How does a binder grip a surface where greasy side chains, charged groups and exposed backbone lie side by side? This site on a bacterial EthD domain-containing protein combines helices, strands and a loop, and burying its polar groups means replacing the hydrogen bonds they make with water. All structures and outcomes here are computed predictions, with no experimental check.

Target: MVKLIVCAKRKPGITHEEFGRYWRENHGPLVKSVPEFIRHVRKYVQCHIVSNSAPLGSGSDYDGVAELWFDSLDELNKAFNEPRYLEIIRADELKFADLANCVSFVTEEVSIYG

Starting binder, a nanobody of 118 residues: EVQLVESGGGLVQPGRSLTLSCAASGFTVRLSLMGWYRQAPGKQRELVAAIVLDETYYADSVKGRFTISRDNAKNSIYLQMNSLRPEDTALYYCARALLWGNNELNVWGQGTQVTVSS

Computed backbone of the complex, before any changes:
């Protein structure tokens, strides 16, 4: 099981609120509606940032954090190489996200509590 | 089956121009997150420019001098490098990124050497 974390910045020319609304109301449902992609994804969570203050003194310009779970790194690779992902979901990402200024991490989740 | 082949590197004098080409096979560049990276001797590989659809990004060190472009019919991307400086000397790589802001899953070309010297 691997977990993808994507820290996303909004596209220039839209507000944080516009980014959050589009992401929740348009992009999220769109991602769920593409079977060729979502069949690889065990869980998808959107974290909408509610505070711009960093507890450790570094400011954050991110507008949201996406979390996606896959059975393996191989399943993650298959998902993001799906032609339907590229044609539908990637194209929609460009409507609200600044791709060049996003960062992502492939992680192994270790449950400490819960 | 996925391949990237760079060409167009060489030795040039400071102030001159050079165009790099990257031919892609096994995927379509139009919807892909494509980029040019460079690695100078003893330094880390760094992003120079990136393109996806109609959006471009440039490192601050090359803004105004370098231009990334895409030819969908030839399934290729290009880097036009103007006003070259000795500090632009590096091995230049074409890359296709899989994920937003993650270089570990990139597909890389073999690289083409650019040397800027008198």
């Amino acid at each position: 099981m691997v977990k993808l974390i994507v820290c996303a910045k909004r596209k220039p020319g839209i507000t944080h609120e516009e980014f959050g609304r589009y992401w929740r109301e348009n992009h999220g449902p769109l991602v769920k509606s593409v079977p060729e992609f979502i069949r690889h994804v065990r869980k998808y969570v959107q974290c909408h940032i509610v505070s711009n203050s960093a507890p450790l003194g570094s400011g954050s310009d991110y507008d949201g954090v996406a979390e996606l779970w896959f059975d393996s790194l191989d399943e993650l690779n298959k998902a993001f190489n799906e032609p339907r992902y590229l044609e539908i979901i990637r194209a929609d990402e460009l409507k609200f996200a600044d791709l060049a200024n996003c960062v992502s991490f492939v992680t192994e989740e270790v449950s400490i509590y819960g | 089956e996925v391949q990237l082949v760079e060409s167009g590197g060489g030795l040039v004098q400071p102030g001159r121009s050079l165009t790099l080409s990257c031919a892609a096979s096994g995927f379509t560049v139009r919807l892909s997150l494509m980029g040019w990276y460079r690695q100078a001797p003893g330094k880390q590989r760094e992003l120079v420019a990136a393109i996806v659809l109609d959006e471009t990004y440039y490192a601050d060190s090359v803004k105004g001098r370098f231009t990334i472009s895409r030819d969908n019919a030839k399934n290729s991307i290009y880097l036009q490098m103007n006003s070259l400086r000795p500090e632009d000397t590096a091995l230049y790589y074409c890359a296709r990124a899989l994920l937003w802001g993650n270089n570990e899953l990139n597909v890389w070309g073999q690289g083409t050497q650019v040397t800027v010297s008198s």

Numbering is sequential along each chain, and CDR1, CDR2 and CDR3 are the nanobody's binding loops. Edits always refer to the binder. Each candidate is made from, and compared with, the parent sequence, meaning the best design so far.

## Candidate 1

Is the variant with L53A in CDR2 and L99G in CDR3 worse at binding than the parent sequence?

Result: Yes, it is predicted to be worse. Binder L53 rests against target L94, and binder L99 against target L4, L76 and F80. Both edits remove hydrophobic surface, which may be why the candidate has no reliable placement on the target. Their effects cannot be separated.

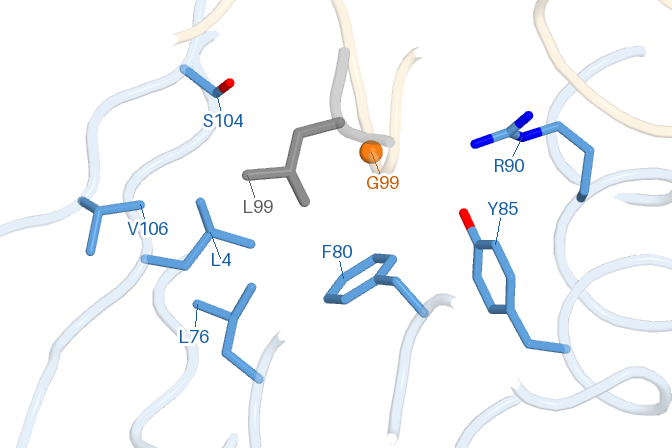
L99G is shown near target L4, L76 and F80, with the old side chain gray, the new residue orange and target residues blue. The close-ups each come from a single predicted structure, whose polar contacts are dashed; only those that persist from model to model count as bonds in the text.

## Candidate 2

Should we worry that G101S, in CDR3, might wreck binding?

Result: Binding is predicted to worsen. Binder G101 makes a backbone-to-backbone hydrogen bond with S104 on a target strand, and the serine variant finds no clear binding position. Such a close approach may need glycine's small size or backbone freedom.

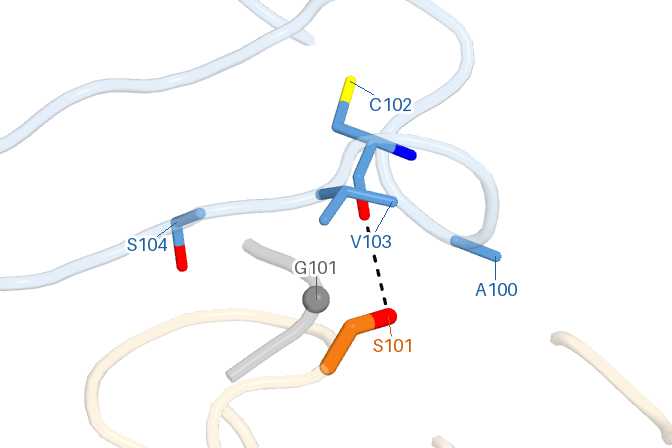
G101S is shown beside target C102, V103 and S104.

## Candidate 3

How would you describe the impact of G101E on binding?

Result: Strongly negative, the prediction says. Glutamate brings bulk and charge to the spot where glycine meets the backbone of target S104, and no dependable complex emerges. Crowding or burial of the charge could explain a larger loss than with serine.

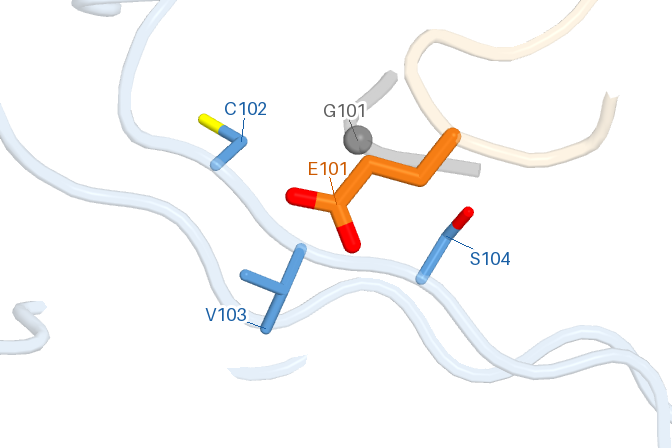
G101E is shown beside target C102, V103 and S104.

## Candidate 4

What verdict would you give L33T in CDR1 together with D54G in CDR2?

Result: Unfavourable; predicted binding goes down. Binder L33 only grazes target R90, and binder D54 has no lasting partner, yet the candidate cannot be placed with confidence. The contacts do not explain this loss.

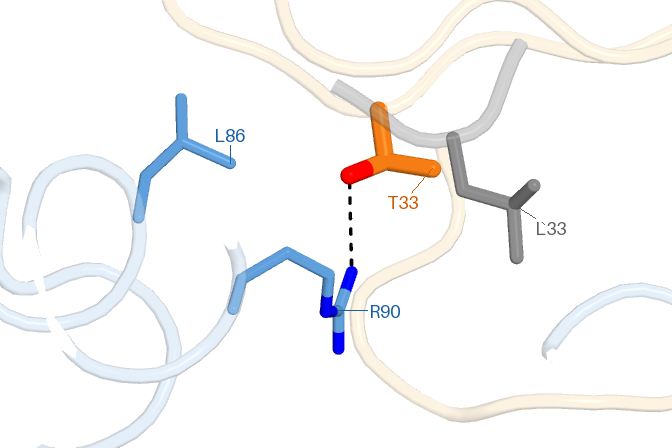
L33T is shown near target L86 and R90.

## Candidate 5

Is the G101A variant worse at binding than the parent sequence?

Result: Yes, it is modelled as worse. Even a methyl group, added where binder G101 bonds to target S104, leaves the placement uncertain. With serine, glutamate and alanine all losing, the likely requirement is glycine itself.

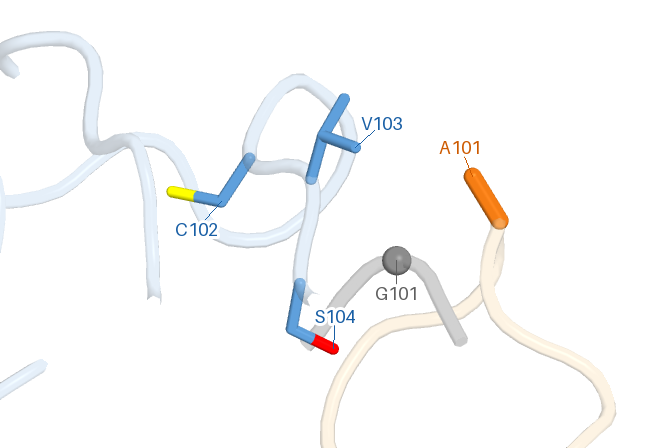
G101A is shown beside target C102, V103 and S104.

## Candidate 6

Is there reason to worry about L31S in CDR1 combined with L98V and L105Y in CDR3?

Result: Yes, binding is predicted to worsen greatly. Binder L31 lies against target E87, and binder L105 against target L73. Binder L98 covers target N77 and F80 while its backbone bonds to target R90. Reshaping all three plausibly spoils the fit, but the candidate has no trustworthy pose, and no single edit can be blamed.

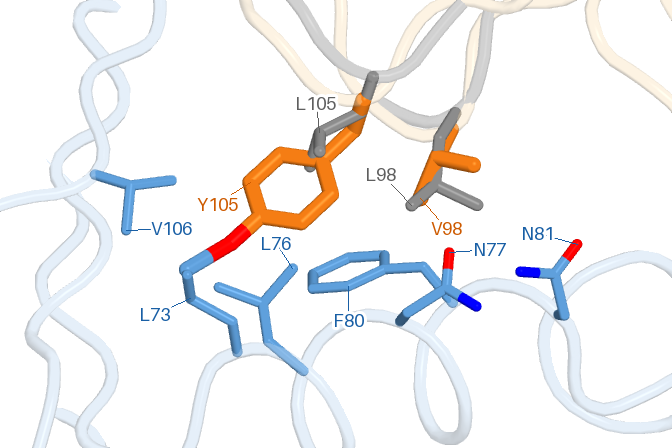
L98V and L105Y are shown near target L73, N77 and F80.

## Candidate 7

How would you describe the impact of L31D, E55D and W100Y, one edit in each loop?

Result: Negative, according to the prediction. Binder W100 reaches target residues including V6, L99 and C102 and hydrogen-bonds to E93 and S104, while binder E55 forms a salt bridge with target K11. The new arrangement is uncertain. Smaller side chains may fall short of these partners, and binder D31 may repel target E87.

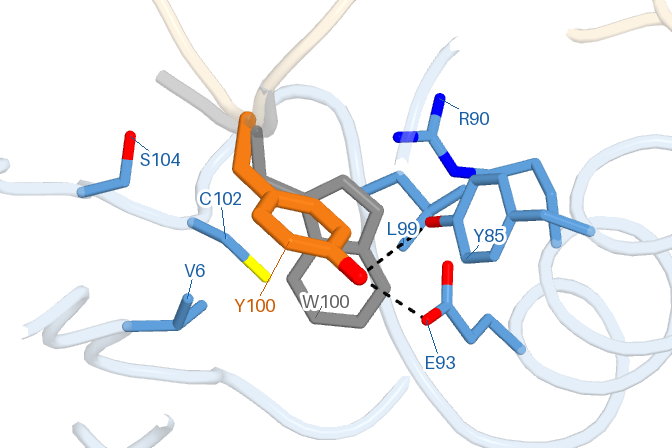
W100Y is shown among target V6, E93, L99 and C102.

## Candidate 8

What verdict would you give L53H, in CDR2?

Result: Favourable; predicted binding goes up. Histidine keeps leucine's contact with target L94, adds target A91 and hydrogen-bonds to the backbone of target L86. Binder V52 also gains contact with target R90. A ring that can both pack and bond seems to suit this helical surface. L53H joins the parent sequence.

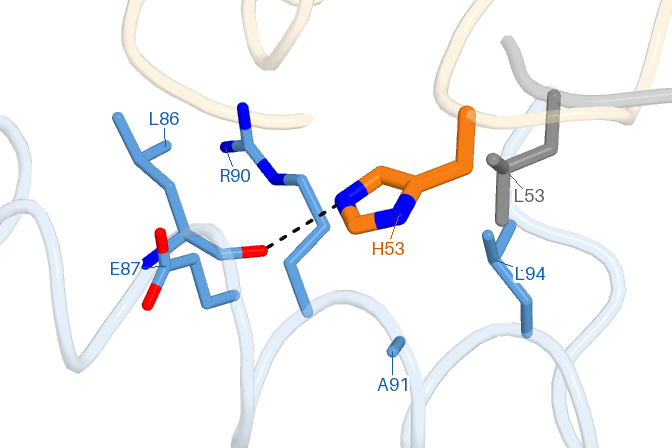
L53H is shown near target L86, A91 and L94.

## Candidate 9

Is the variant with L33F in CDR1 and W100I in CDR3 worse at binding than the parent sequence?

Result: No, it is predicted to be better. Binder I100 gives up tryptophan's hydrogen bond to target E93, but keeps the contact with target L99 and the backbone bond to S104, and adds packing against V6 and C102. Binder F33 brushes target L99 as well as R90. A snugger nonpolar fit may outweigh the lost bond, though neither edit is isolated. Both are carried forward.

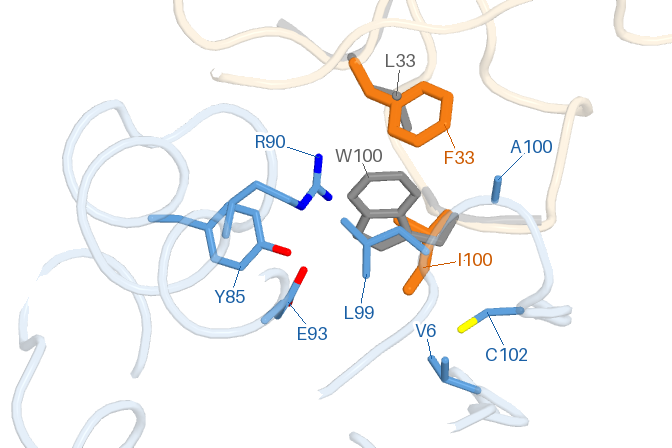
W100I and L33F are shown among target V6, R90, L99 and C102.

## Candidate 10

Should we worry about D54G on its own?

Result: No, it seems to leave predicted binding alone. Neither aspartate nor glycine at this CDR2 position holds a steady contact with the target. That hints that L33T drives the loss in candidate 4, although the parent sequence differs. The edit is not kept.

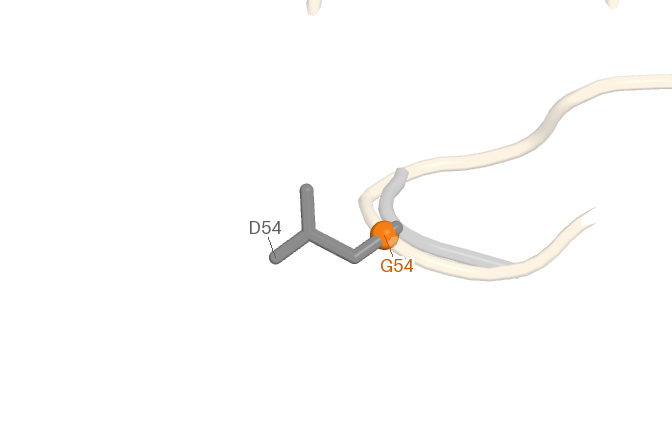
D54G is shown with no target residue close enough to draw.

## Candidate 11

How would you describe the impact of L99G alone?

Result: Strongly negative, as computed. Glycine removes the CDR3 side chain that sits against target L4, L76 and F80, and no convincing pose remains. This isolated edit suggests that binder L99 is a hydrophobic anchor between the target's strand and helix.

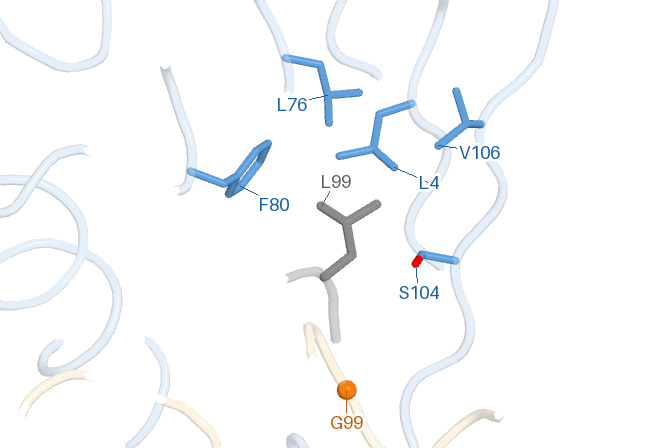
L99G is laid onto the earlier design's pose, near target L4, L76 and F80.

## Candidate 12

What verdict would you give L98S, in CDR3?

Result: Unfavourable; predicted binding drops sharply. Binder L98 presses against target N77, F80 and N81, whereas serine only skims these and R90. Although two of leucine's partners are polar, covering this helix appears to matter more than offering it a hydroxyl group.

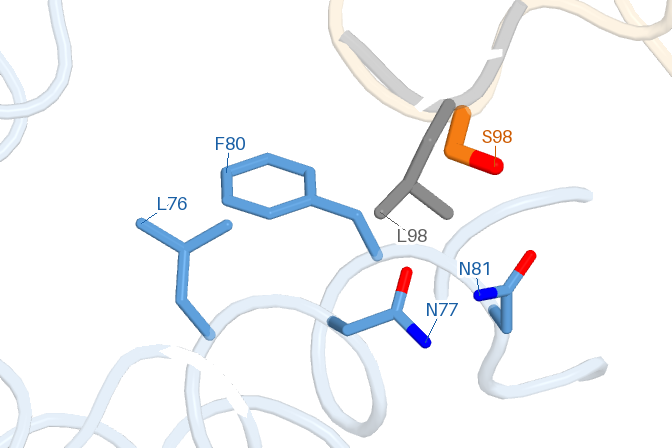
L98S is shown near target N77, F80 and N81.

## Candidate 13

Is the variant with F33Y, E55Y and L98H worse at binding than the parent sequence?

Result: Yes, it is predicted to be far worse. Binder F33 lightly contacts target R90 and L99, binder E55 pairs with target K11 and touches L94, and binder L98 covers target N77, F80 and N81. The candidate has no reliable placement. A polar replacement for L98 is a plausible cause, as with serine, but either tyrosine may contribute.

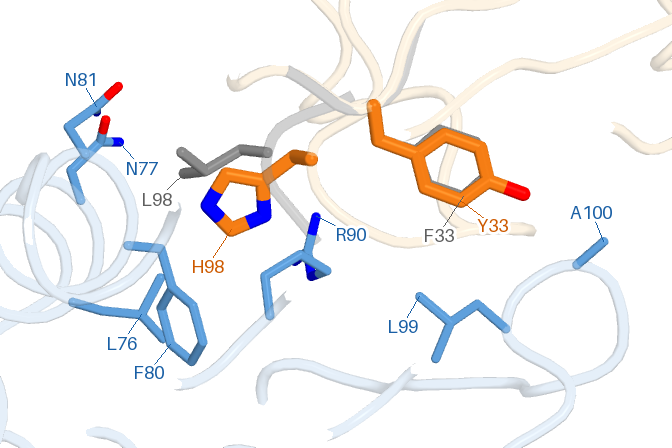
L98H and F33Y are laid onto the earlier design's pose, near target N77, F80, R90 and L99.

## Candidate 14

Is there reason to worry about L31I in CDR1 combined with A97K and E104G in CDR3?

Result: No, binding is expected to improve. Binder I31 keeps leucine's contacts with target L86 and E87 and adds P83, while binder R30 gains a salt bridge with target E87. Binder positions 97 and 104 make no steady target contact before or after. The visible gains lie in CDR1, but the other edits could act through loop shape or charge. All three enter the parent sequence.

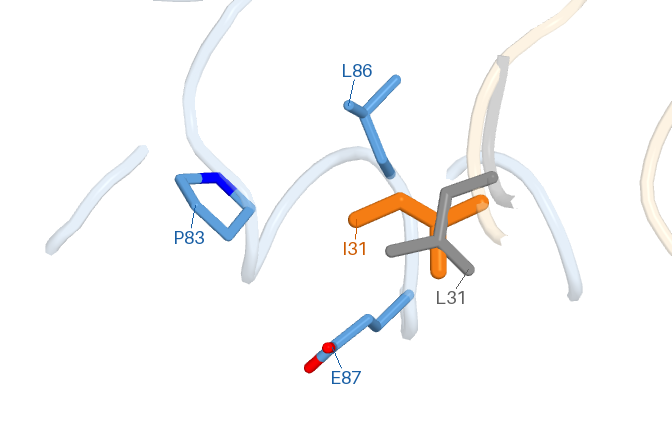
L31I is shown near target P83, L86 and E87.

## Candidate 15

How would you describe the impact of I31L, F33L and I100W, which restore three starting residues?

Result: Negative, in the prediction. Binder L31 loses target P83, and binder L33 trades packing against target L99 for a glancing contact with R90. Binder W100 keeps target L99 and S104 and gains A100, but loses V6 and C102. Elsewhere, binder L105 gains target L73, while binder R30 loses its salt bridge and binder L99 loses target L76. Together the edits seem to loosen the fit beyond their own positions.

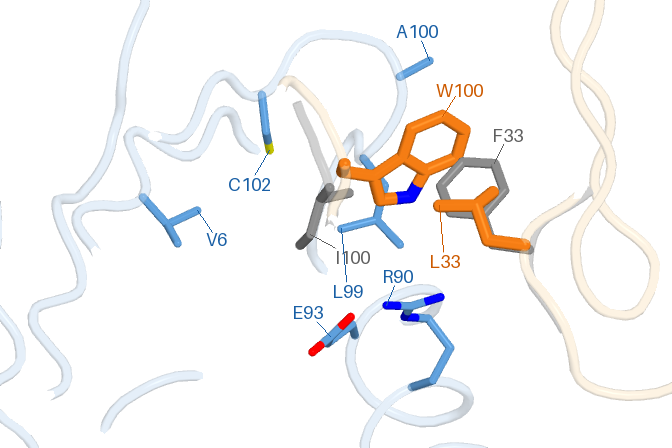
I100W and F33L are shown among target V6, R90, L99 and C102.

## Candidate 16

What verdict would you give Y57K in CDR2 with L99F and N102I in CDR3?

Result: Unfavourable; computed binding falls steeply. Binder Y57 rests on target A100, binder L99 on target L4, L76 and F80, and binder N102 hydrogen-bonds to the backbone of target S104. Phenylalanine may be too bulky, isoleucine's side chain cannot make that bond, and lysine lacks a flat ring. Without a dependable pose, these remain possibilities.

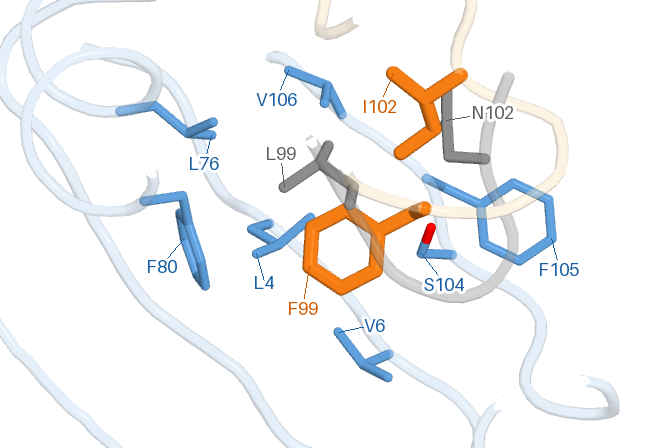
L99F and N102I are shown near target L4, L76, F80 and S104.

## Candidate 17

Is the variant with H53L, Y57L and N102S worse at binding than the parent sequence?

Result: Yes, it is modelled as far worse. H53L removes the ring that bonds to the backbone of target L86, undoing an earlier gain. The other edits shrink the side chains facing target A100 and S104. The candidate's placement is unclear, as is each edit's share of the loss.

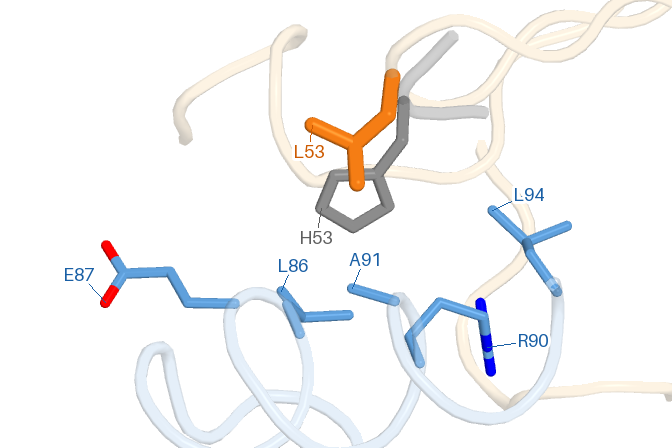
H53L is laid onto the earlier design's pose, near target L86, A91 and L94.

## The resulting design

Candidate 14 is the best overall, with predicted binding far better than the start and a confidently modelled interface. It carries L31I, L33F, L53H, A97K, W100I and E104G.

Its sequence: EVQLVESGGGLVQPGRSLTLSCAASGFTVRISFMGWYRQAPGKQRELVAAIVHDETYYADSVKGRFTISRDNAKNSIYLQMNSLRPEDTALYYCARKLLIGNNGLNVWGQGTQVTVSS

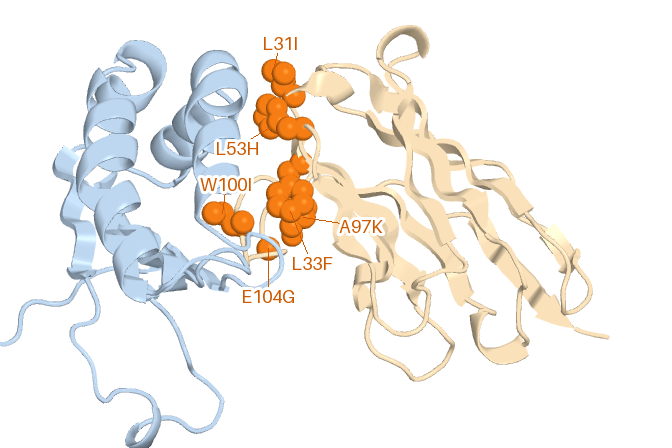
The whole final complex is shown with the target pale blue, the binder pale orange and the side chains that differ from the start as orange spheres.

## What this target asks of a binder

The predictions favor an aliphatic run in CDR3: binder L98 against target N77 and F80, binder L99 against target L4, L76 and F80, and binder I100 against target V6, L99 and C102. Binder G101 and N102 then hydrogen-bond to the backbone of target S104. Single edits support both leucines and the glycine, while the case for I100 and N102 rests on combined edits.

Around that core, they favor histidine at binder position 53, which both packs against a target helix and bonds to its backbone. With less direct evidence, they favor branched binder I31 beside target P83 and L86, positive binder R30 opposite target E87, and aromatic binder F33 and Y57 against the target's loop at L99 and A100.

They argue against giving binder position 101 a side chain, stripping the one at 99, or making 98 small and polar. Extra bulk is no sure remedy, since the designs with isoleucine at binder position 100 are favored over their closest relatives with tryptophan.